# Reading a minibinder interface, substitution by substitution

The starting design is a 94-residue minibinder that lays its first strand alongside a strand of its target, a tail assembly chaperone from Alphaproteobacteria. The binder's first helix rests against the same part of the target.

Target sequence: MGDEIKTSAEAMEQAAGPRMHEVHTDDTTPNTRDQALPKKVKSQPVDQKSPAQWAYERTVVYLKKFEESLDDQHEVAMGFVGADAGVLRIEGMGYFDPDIVTFYGADPTGAKMQLVQHVSQLSVVFRALPKAVEQKAPNRIGFKLAQDLDTA

Starting binder sequence: SVFRIAIEATAALLEALEENKLESSLVTLVILQSEDKIKMKAKFANGVEVEKEFEYDEDEESEEEIRERLYEAAEEIFEEIIEKMREARERRNQ

This is the structural model for those sequences.
């Protein structure tokens, strides 16, 4: 049982929590809101996050959700609308305050890539690609990124 | 590694863009490494694009020489961005 009586500060903190709304054509499709969100996403009020931090955190939430829908033969890659960079198998993500998000990984030829984007131009597509033949298990970068957001 | 140095030079480029209030229109900045080459591409919302290739030879150059040349390349990219942004502004005003 949580607090039966909340202070004004506690009520505002909960009201400032993540807002998300989804409708799916299949009513049995899990809603992203039903997941356990990372600690930092839930506990820090949005108005105390930089645009970069907030965009990063939301991207991680959706990335992990997408990965959870994949079987063990597929892993996520990202496409970037307008970037003409193709699809990037993500190996890392970061942000650079106040408003830059960055992505690290490899392009389809295996070349190392960094992609840097301002939050106002951020537009990504998640794709399921077959894992590399030599890998025993698919990469799950979203799980690792979400775990980082759970640390104190 | 040379890729890590390129990332450092990219951070300096981003700071320069920020100081000139150009970062908010940055659609992408891509750094790509293959076969002893670094390609750097920047694309902006108004259609300005800059692309440079940087070739290096780790057998002939020290890490510090490559670093210096990469930072010079990033500076050249920044200067070209500024010039193309000025040209785009002038066309819009004509």
């Amino acid at each position: 049982m949580g607090d039966e009586i909340k202070t004004s500060a506690e009520a505002m903190e909960q009201a400032a929590g993540p807002r998300m709304h989804e409708v799916h054509t299949d009513d049995t499709t899990p809603n992203t809101r039903d997941q356990a969100l990372p600690k930092k996403v839930k506990s820090q009020p949005v108005d105390q996050k930089s645009p970069a931090q907030w965009a990063y955190e939301r991207t991680v939430v959706y990335l992990k959700k997408f990965e959870e829908s994949l079987d063990d033969q597929h892993e996520v890659a990202m496409g970037f609308v307008g970037a003409d960079a193709g699809v990037l198998r993500i190996e890392g993500m970061g942000y650079f305050d106040p408003d830059i998000v960055t992505f690290y990984g490899a392009d389809p030829t295996g070349a190392k890539m960094q992609l840097v984007q301002h939050v106002s131009q951020l537009s990504v597509v998640f794709r399921a690609l077959p894992k590399a033949v030599e890998q025993k298990a698919p990469n799950r970068i979203g799980f690792k990124l979400a775990q980082d957001l759970d640390t104190a | 590694s040379v890729f890590r140095i390129a990332i450092e030079a990219t951070a300096a480029l981003l700071e320069a863009l920020e100081e000139n209030k150009l970062e908010s229109s940055l659609v992408t900045l891509v750094i790509l490494q293959s076969e002893d080459k670094i390609k750097m591409k920047a694309k902006f919302a108004n259609g300005v694009e800059v692309e440079k290739e940087f070739e290096y030879d780790e057998d002939e150059e020290s890490e510090e020489e490559i670093r210096e040349r990469l930072y010079e390349a990033a500076e050249e990219i920044f200067e070209e961005i500024i010039e193309k942004m000025r040209e785009a502004r002038e066309r819009r005003n004509q």

Binder Leu26, Leu29, Ile31 and Gln33 form backbone hydrogen bonds with target His118, Val116, Gln114 and Lys112, respectively. The binder's helix adds contacts through Phe3, Ile7 and Leu14, while its Glu18 and Glu23 lie near another negative charge, target Asp99.

All structures and outcomes here are computed predictions, not measurements. Each trial alters the incumbent, the best binder so far.

## Trial 1: What does p.Phe3Ile/p.Ile31Glu do?

In the binder's helix, Phe3 lies against target Lys112, Met113 and Gln114. Its strand residue Ile31 both touches and hydrogen-bonds to that glutamine.

Result: Predicted affinity falls, and the starting design stays. The variant cannot be placed reliably on the target. Losing an aromatic ring or partly burying a charge could each be responsible.

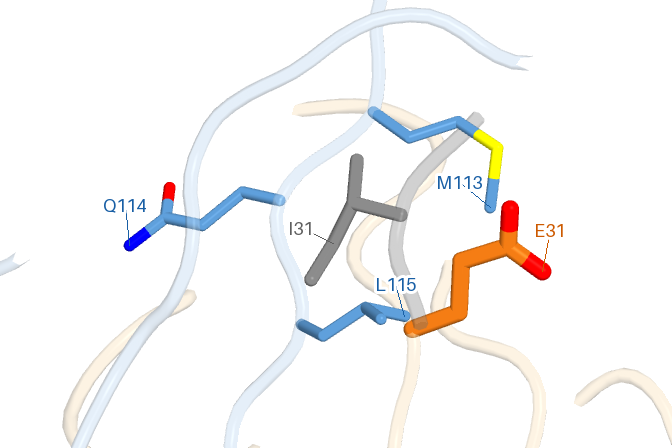
Substitution p.Ile31Glu, with the old side chain in gray, the new one in orange, and target Met113, Gln114 and Leu115 in blue. Here and below, any dashes link polar atoms that lie close in one sampled model; the discussion ignores those that don't recur across predictions.

## Trial 2: How does p.Ile7Thr fare?

Binder Ile7 reaches from the helix to target Tyr104 and Gln114. Threonine is similarly branched, but smaller and polar.

Result: The substitution is predicted to be harmless, but is not kept. Threonine retains the contact with target Gln114 and loses Tyr104, suggesting that touching the tyrosine contributes little.

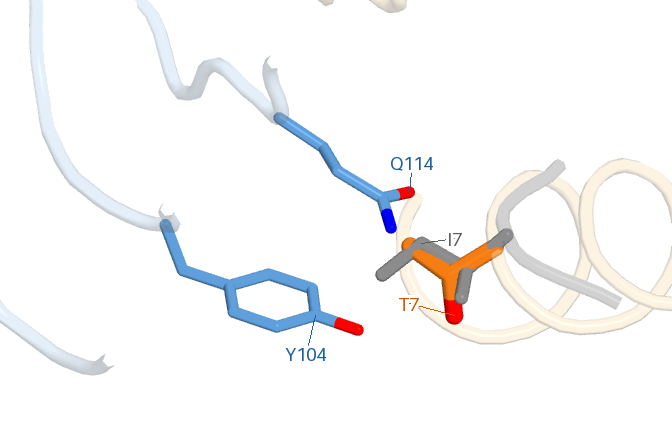
Substitution p.Ile7Thr beside target Tyr104 and Gln114.

## Trial 3: What follows from p.Leu26Met/p.Val30Pro?

The binder's loop residue Leu26 pairs its backbone with target His118. Mid-strand, its Val30 rests on target Met113 and Leu115.

Result: The pair is strongly disfavored by the calculation and is discarded. No dependable bound arrangement emerges. Proline is the likelier cause, since it lacks an amide hydrogen and distorts strands, though methionine is not tested separately.

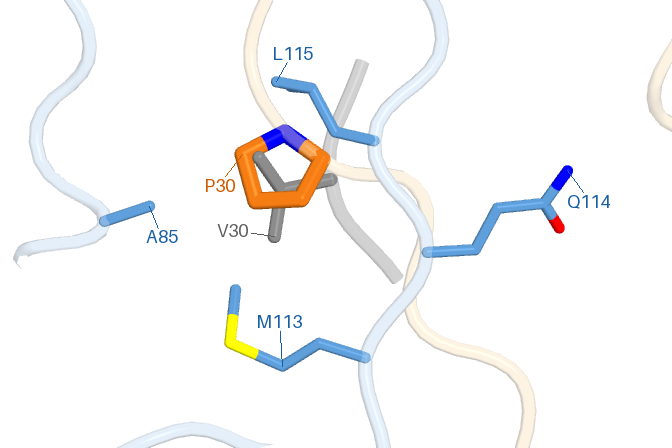
Substitution p.Val30Pro with target Ala85, Met113, Gln114 and Leu115.

## Trial 4: What is the effect of p.Glu23Leu/p.Leu29Ile?

Binder Glu23 sits in a loop near target Asp99. In the strand, binder Leu29 shares a backbone hydrogen bond with target Val116.

Result: Predicted affinity rises, and this variant becomes the incumbent. The new Leu23 meets target Phe96 and Ile100, while binder Ile29 keeps the backbone bond and also nestles against target Val116.

Nearby, binder Val27 switches its backbone bond from target Gln117 to His118, binder Thr28 bonds to the backbone of target Val116, and binder Ser24 loses target His118 and Ser120. Reduced charge repulsion and added nonpolar contact are plausible reasons, but neither substitution can be credited alone.

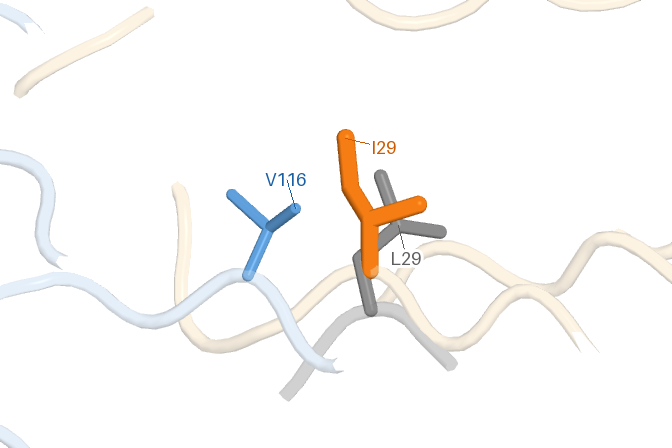
Substitution p.Leu29Ile next to target Val116.

## Trial 5: What happens with p.Val27Gln/p.Val30Phe?

Both valines belong to the binder's first strand. Val27 pairs with target His118 and touches Gln121, while binder Val30 contacts target Met113.

Result: Predicted affinity is essentially unchanged, so the incumbent stands. Glutamine preserves the contacts at position 27, and phenylalanine additionally reaches target Ala85. Binder Thr28 loses its bond to target Val116, so small gains and losses may cancel.

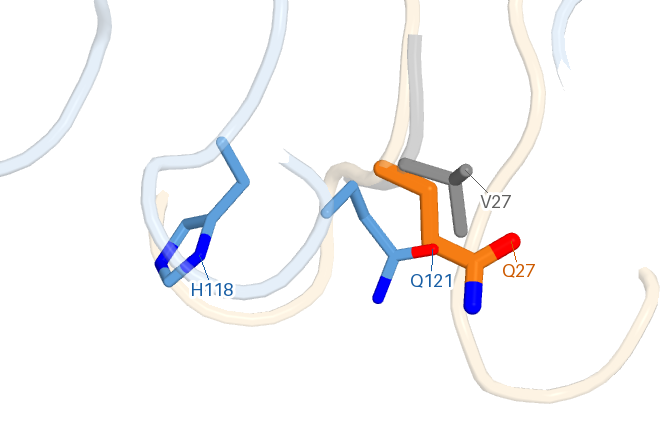
Substitution p.Val27Gln with target His118 and Gln121.

## Trial 6: How does p.Leu23Ile/p.Val27Thr compare?

Binder Leu23 lies against target Phe96 and Ile100. Binder Val27, beside target His118 and Gln121, becomes a polar residue of similar shape.

Result: The calculation has no clear preference, and the incumbent remains. Isoleucine keeps only target Ile100, while threonine preserves valine's contacts. Binder Thr28 trades its bond to target Val116 for contact with Gln117. Position 27 may be tolerant because its hydrogen bond uses the backbone.

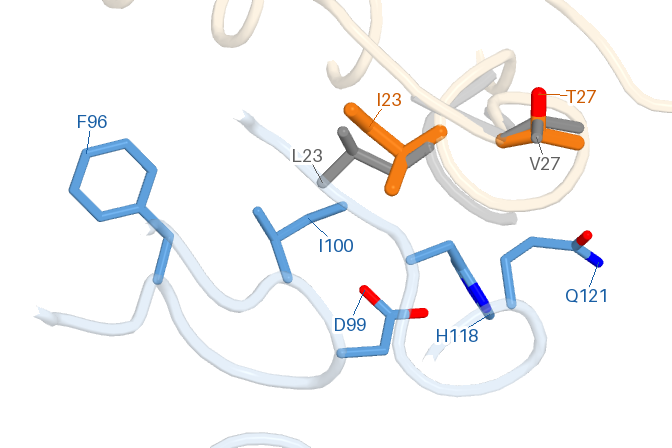
Substitutions p.Leu23Ile/p.Val27Thr among target Phe96, Asp99, Ile100, His118 and Gln121.

## Trial 7: What does p.Gln33Val do?

Farther along the binder's strand, Gln33 makes a backbone hydrogen bond with target Lys112.

Result: The substitution is expected to enhance affinity and is carried forward. The backbone bond persists. Elsewhere, binder Thr28 gains contact with target Ala83 and binder Lys41 forms a salt bridge with target Asp84, while binder Val27 loses its bond to target His118.

Valine gains no partner of its own, so its contacts do not explain the improvement. Its preference for strands is one possible contribution, and removing the long, polar glutamine is another.

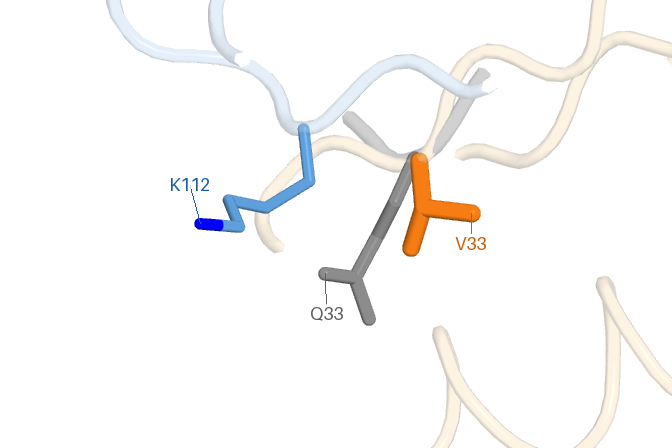
Substitution p.Gln33Val beside target Lys112.

## Trial 8: What comes of p.Val27Lys/p.Thr28Asn?

In the incumbent's strand, Val27 touches target Gln121. Its neighbor Thr28 contacts target Ala83 and bonds to the backbone of target Val116.

Result: The pair is predicted to be helpful and joins the incumbent. Lysine restores backbone pairing with target His118 while keeping Gln121, asparagine leans on target Gln117, and binder Leu23 regains target Phe96.

Threonine's contacts disappear, as do the salt bridge from binder Lys41 and the contacts of binder Ile7 and Val30 with target Gln114 and Leu115, respectively. Better seating of this end of the strand may outweigh those losses, although each substitution's share is unknown.

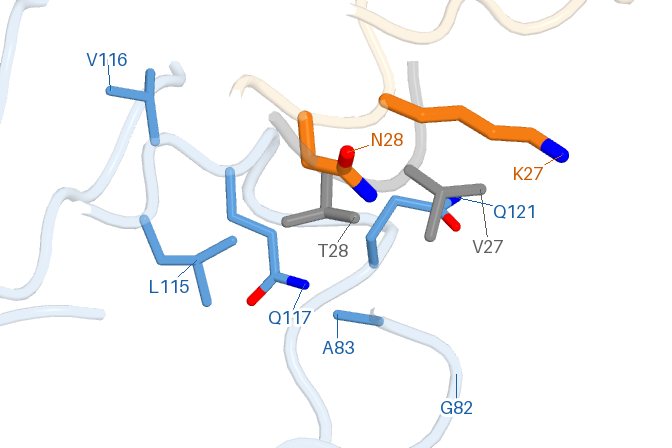
Substitutions p.Val27Lys/p.Thr28Asn with target residues including Ala83, Val116, Gln117 and Gln121.

## Trial 9: How does p.Leu23Phe/p.Val33Ala fare?

The binder's loop residue Leu23 touches target Phe96, and its strand residue Val33 pairs with target Lys112.

Result: Predicted affinity holds about level, and neither substitution is adopted. Phenylalanine spreads across target Phe96, Pro98, Asp99 and Ile100, and binder Glu15 also reaches target Phe96. Alanine keeps the backbone bond despite being a poorer strand former. Either the effects offset each other, or neither position depends much on these differences.

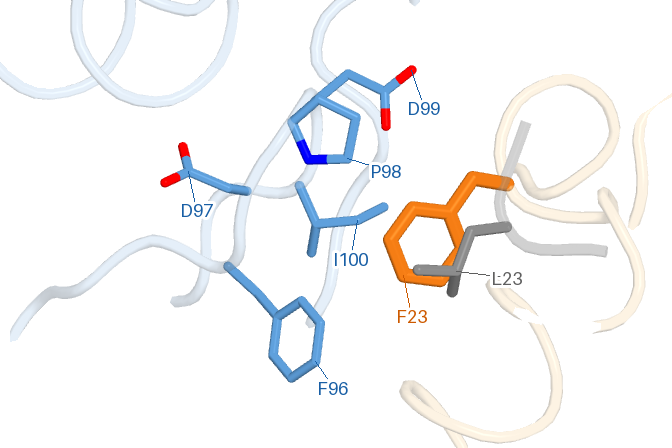
Substitution p.Leu23Phe alongside target Phe96 through Ile100.

## Trial 10: What does p.Ile7Thr do in this background?

The substitution from trial 2 returns, now in a binder whose Ile7 touches only target Tyr104.

Result: It is again predicted to be harmless, and the incumbent keeps isoleucine. This time threonine contacts both target Tyr104 and Gln114. Similar outcomes with different contacts suggest that the precise fit here matters little.

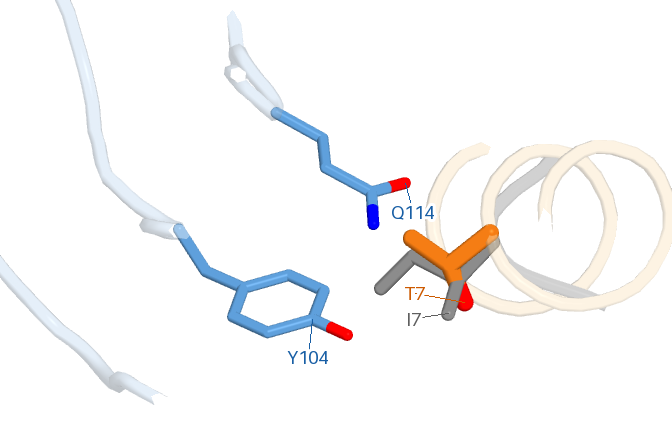
Substitution p.Ile7Thr with target Tyr104 and Gln114.

## Trial 11: What is the effect of p.Asn93Gly?

Binder Asn93 lies in the second helix, near the chain's end, and has no persistent partner on the target.

Result: Affinity is expected to stay about the same, and the incumbent is retained. Glycine makes no lasting contact either. It often weakens helices, but probably costs little so close to a terminus.

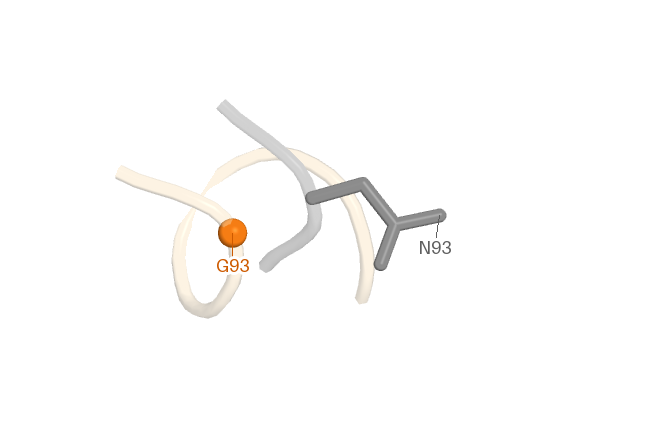
Substitution p.Asn93Gly, with no target residue near enough to draw.

## Trial 12: What happens with p.Val30Leu?

Binder Val30 rests on target Met113. Leucine puts a longer nonpolar side chain on the strand.

Result: The calculation favors neither version, so valine stays. Leucine reaches target Ala85 as well as Met113, as phenylalanine does in trial 5. There appears to be room here, with little reward for filling it.

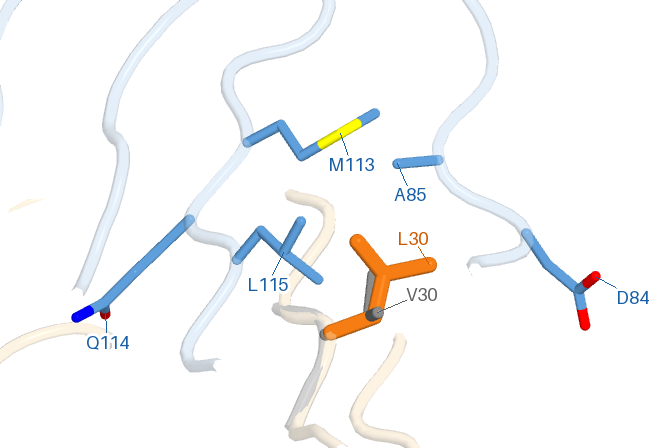
Substitution p.Val30Leu among target Asp84, Ala85, Met113, Gln114 and Leu115.

## Trial 13: How does p.Ile7Val/p.Lys27Asn compare?

The binder's helix residue Ile7 contacts target Tyr104. Its strand residue Lys27 pairs with target His118 and touches Gln121.

Result: Predicted affinity shows no clear change, and the pair is set aside. Valine touches target Tyr104 and Gln114, while asparagine reproduces lysine's contacts. This suggests that position 27 does not require a positive charge.

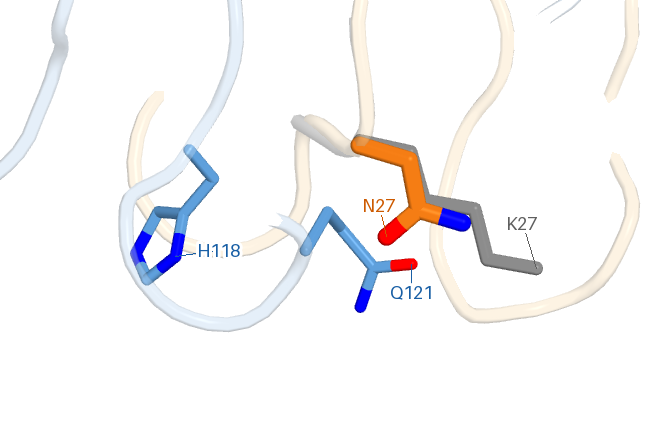
Substitution p.Lys27Asn beside target His118 and Gln121.

## Trial 14: What follows from p.Thr10Leu/p.Ser24Gln?

Binder Thr10, in the first helix, only grazes target Gln114 and Val116. In the loop, binder Ser24 brushes target Asp99 and His118.

Result: Predicted affinity falls sharply, and the incumbent stands. Leucine makes fuller contact with target Gln114 and Val116, while glutamine merely skims target His118. These contacts do not explain the drop. Extra bulk at either site might disturb how the helix or loop settles.

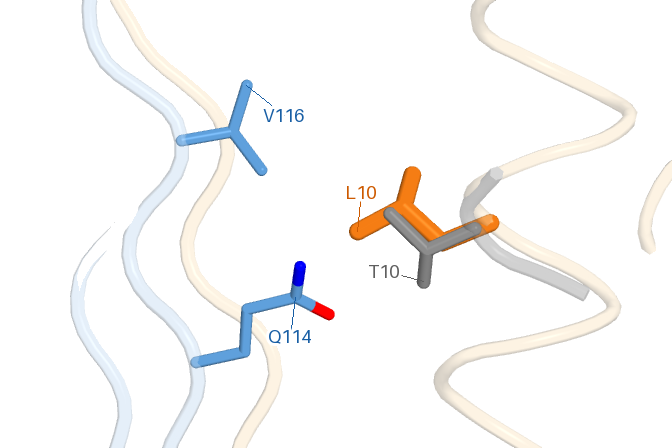
Substitution p.Thr10Leu with target Gln114 and Val116.

## Trial 15: What does p.Glu18Asp do?

Binder Glu18 extends from the first helix to target Phe96. Aspartate carries the same charge on a shorter side chain.

Result: The substitution is predicted to be neutral and is not retained. Aspartate has no consistent target contact, suggesting that glutamate's reach to the ring adds little.

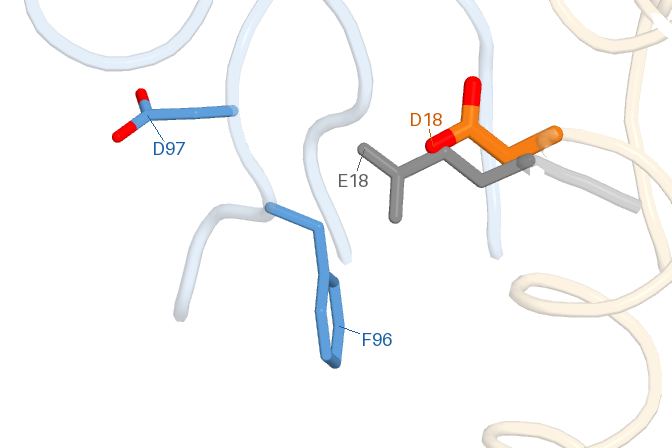
Substitution p.Glu18Asp near target Phe96 and Asp97.

## The best design and what the target wants

The best design carries p.Glu23Leu/p.Val27Lys/p.Thr28Asn/p.Leu29Ile/p.Gln33Val, from trials 4, 7 and 8. The calculation strongly favors it over the start and models its interface with confidence.

Final binder sequence: SVFRIAIEATAALLEALEENKLLSSLKNIVILVSEDKIKMKAKFANGVEVEKEFEYDEDEESEEEIRERLYEAAEEIFEEIIEKMREARERRNQ

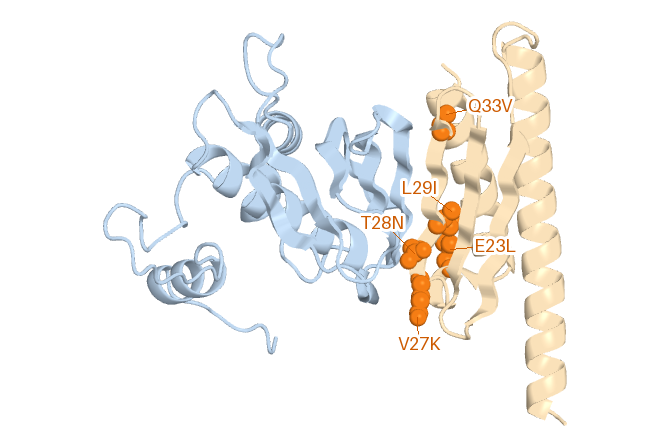
The whole final complex, with the target in pale blue, the binder in pale orange, and side chains that differ from the start as orange spheres.

The predictions favor a regular binder strand whose positions 27, 29, 31 and 33 pair through the backbone with target His118, Val116, Gln114 and Lys112. The favored design has branched nonpolar residues at 29, 31 and 33, whereas 27 accepts varied side chains. Between them, binder Asn28 meets target Gln117, and the binder's nonpolar Val30 and Leu32 cover target Met113.

Around the strand, binder Phe3 lies across target Lys112 to Gln114, binder Leu14 touches target Phe96 and Val116, and binder Lys43 forms a salt bridge with target Asp84. At binder position 23, a nonpolar residue appears preferable to an acid near target Asp99, although that evidence comes from a paired substitution. Binder positions 7, 18 and 30 tolerate modest changes without predicted gain.

The changes to avoid are also known only in pairs: proline in the strand with methionine at binder position 26, a charge at 31 with loss of the ring at 3, and larger side chains at both 10 and 24. Overall, the predictions favor intact backbone pairing flanked by nonpolar side chains, and do not reward added contact for its own sake.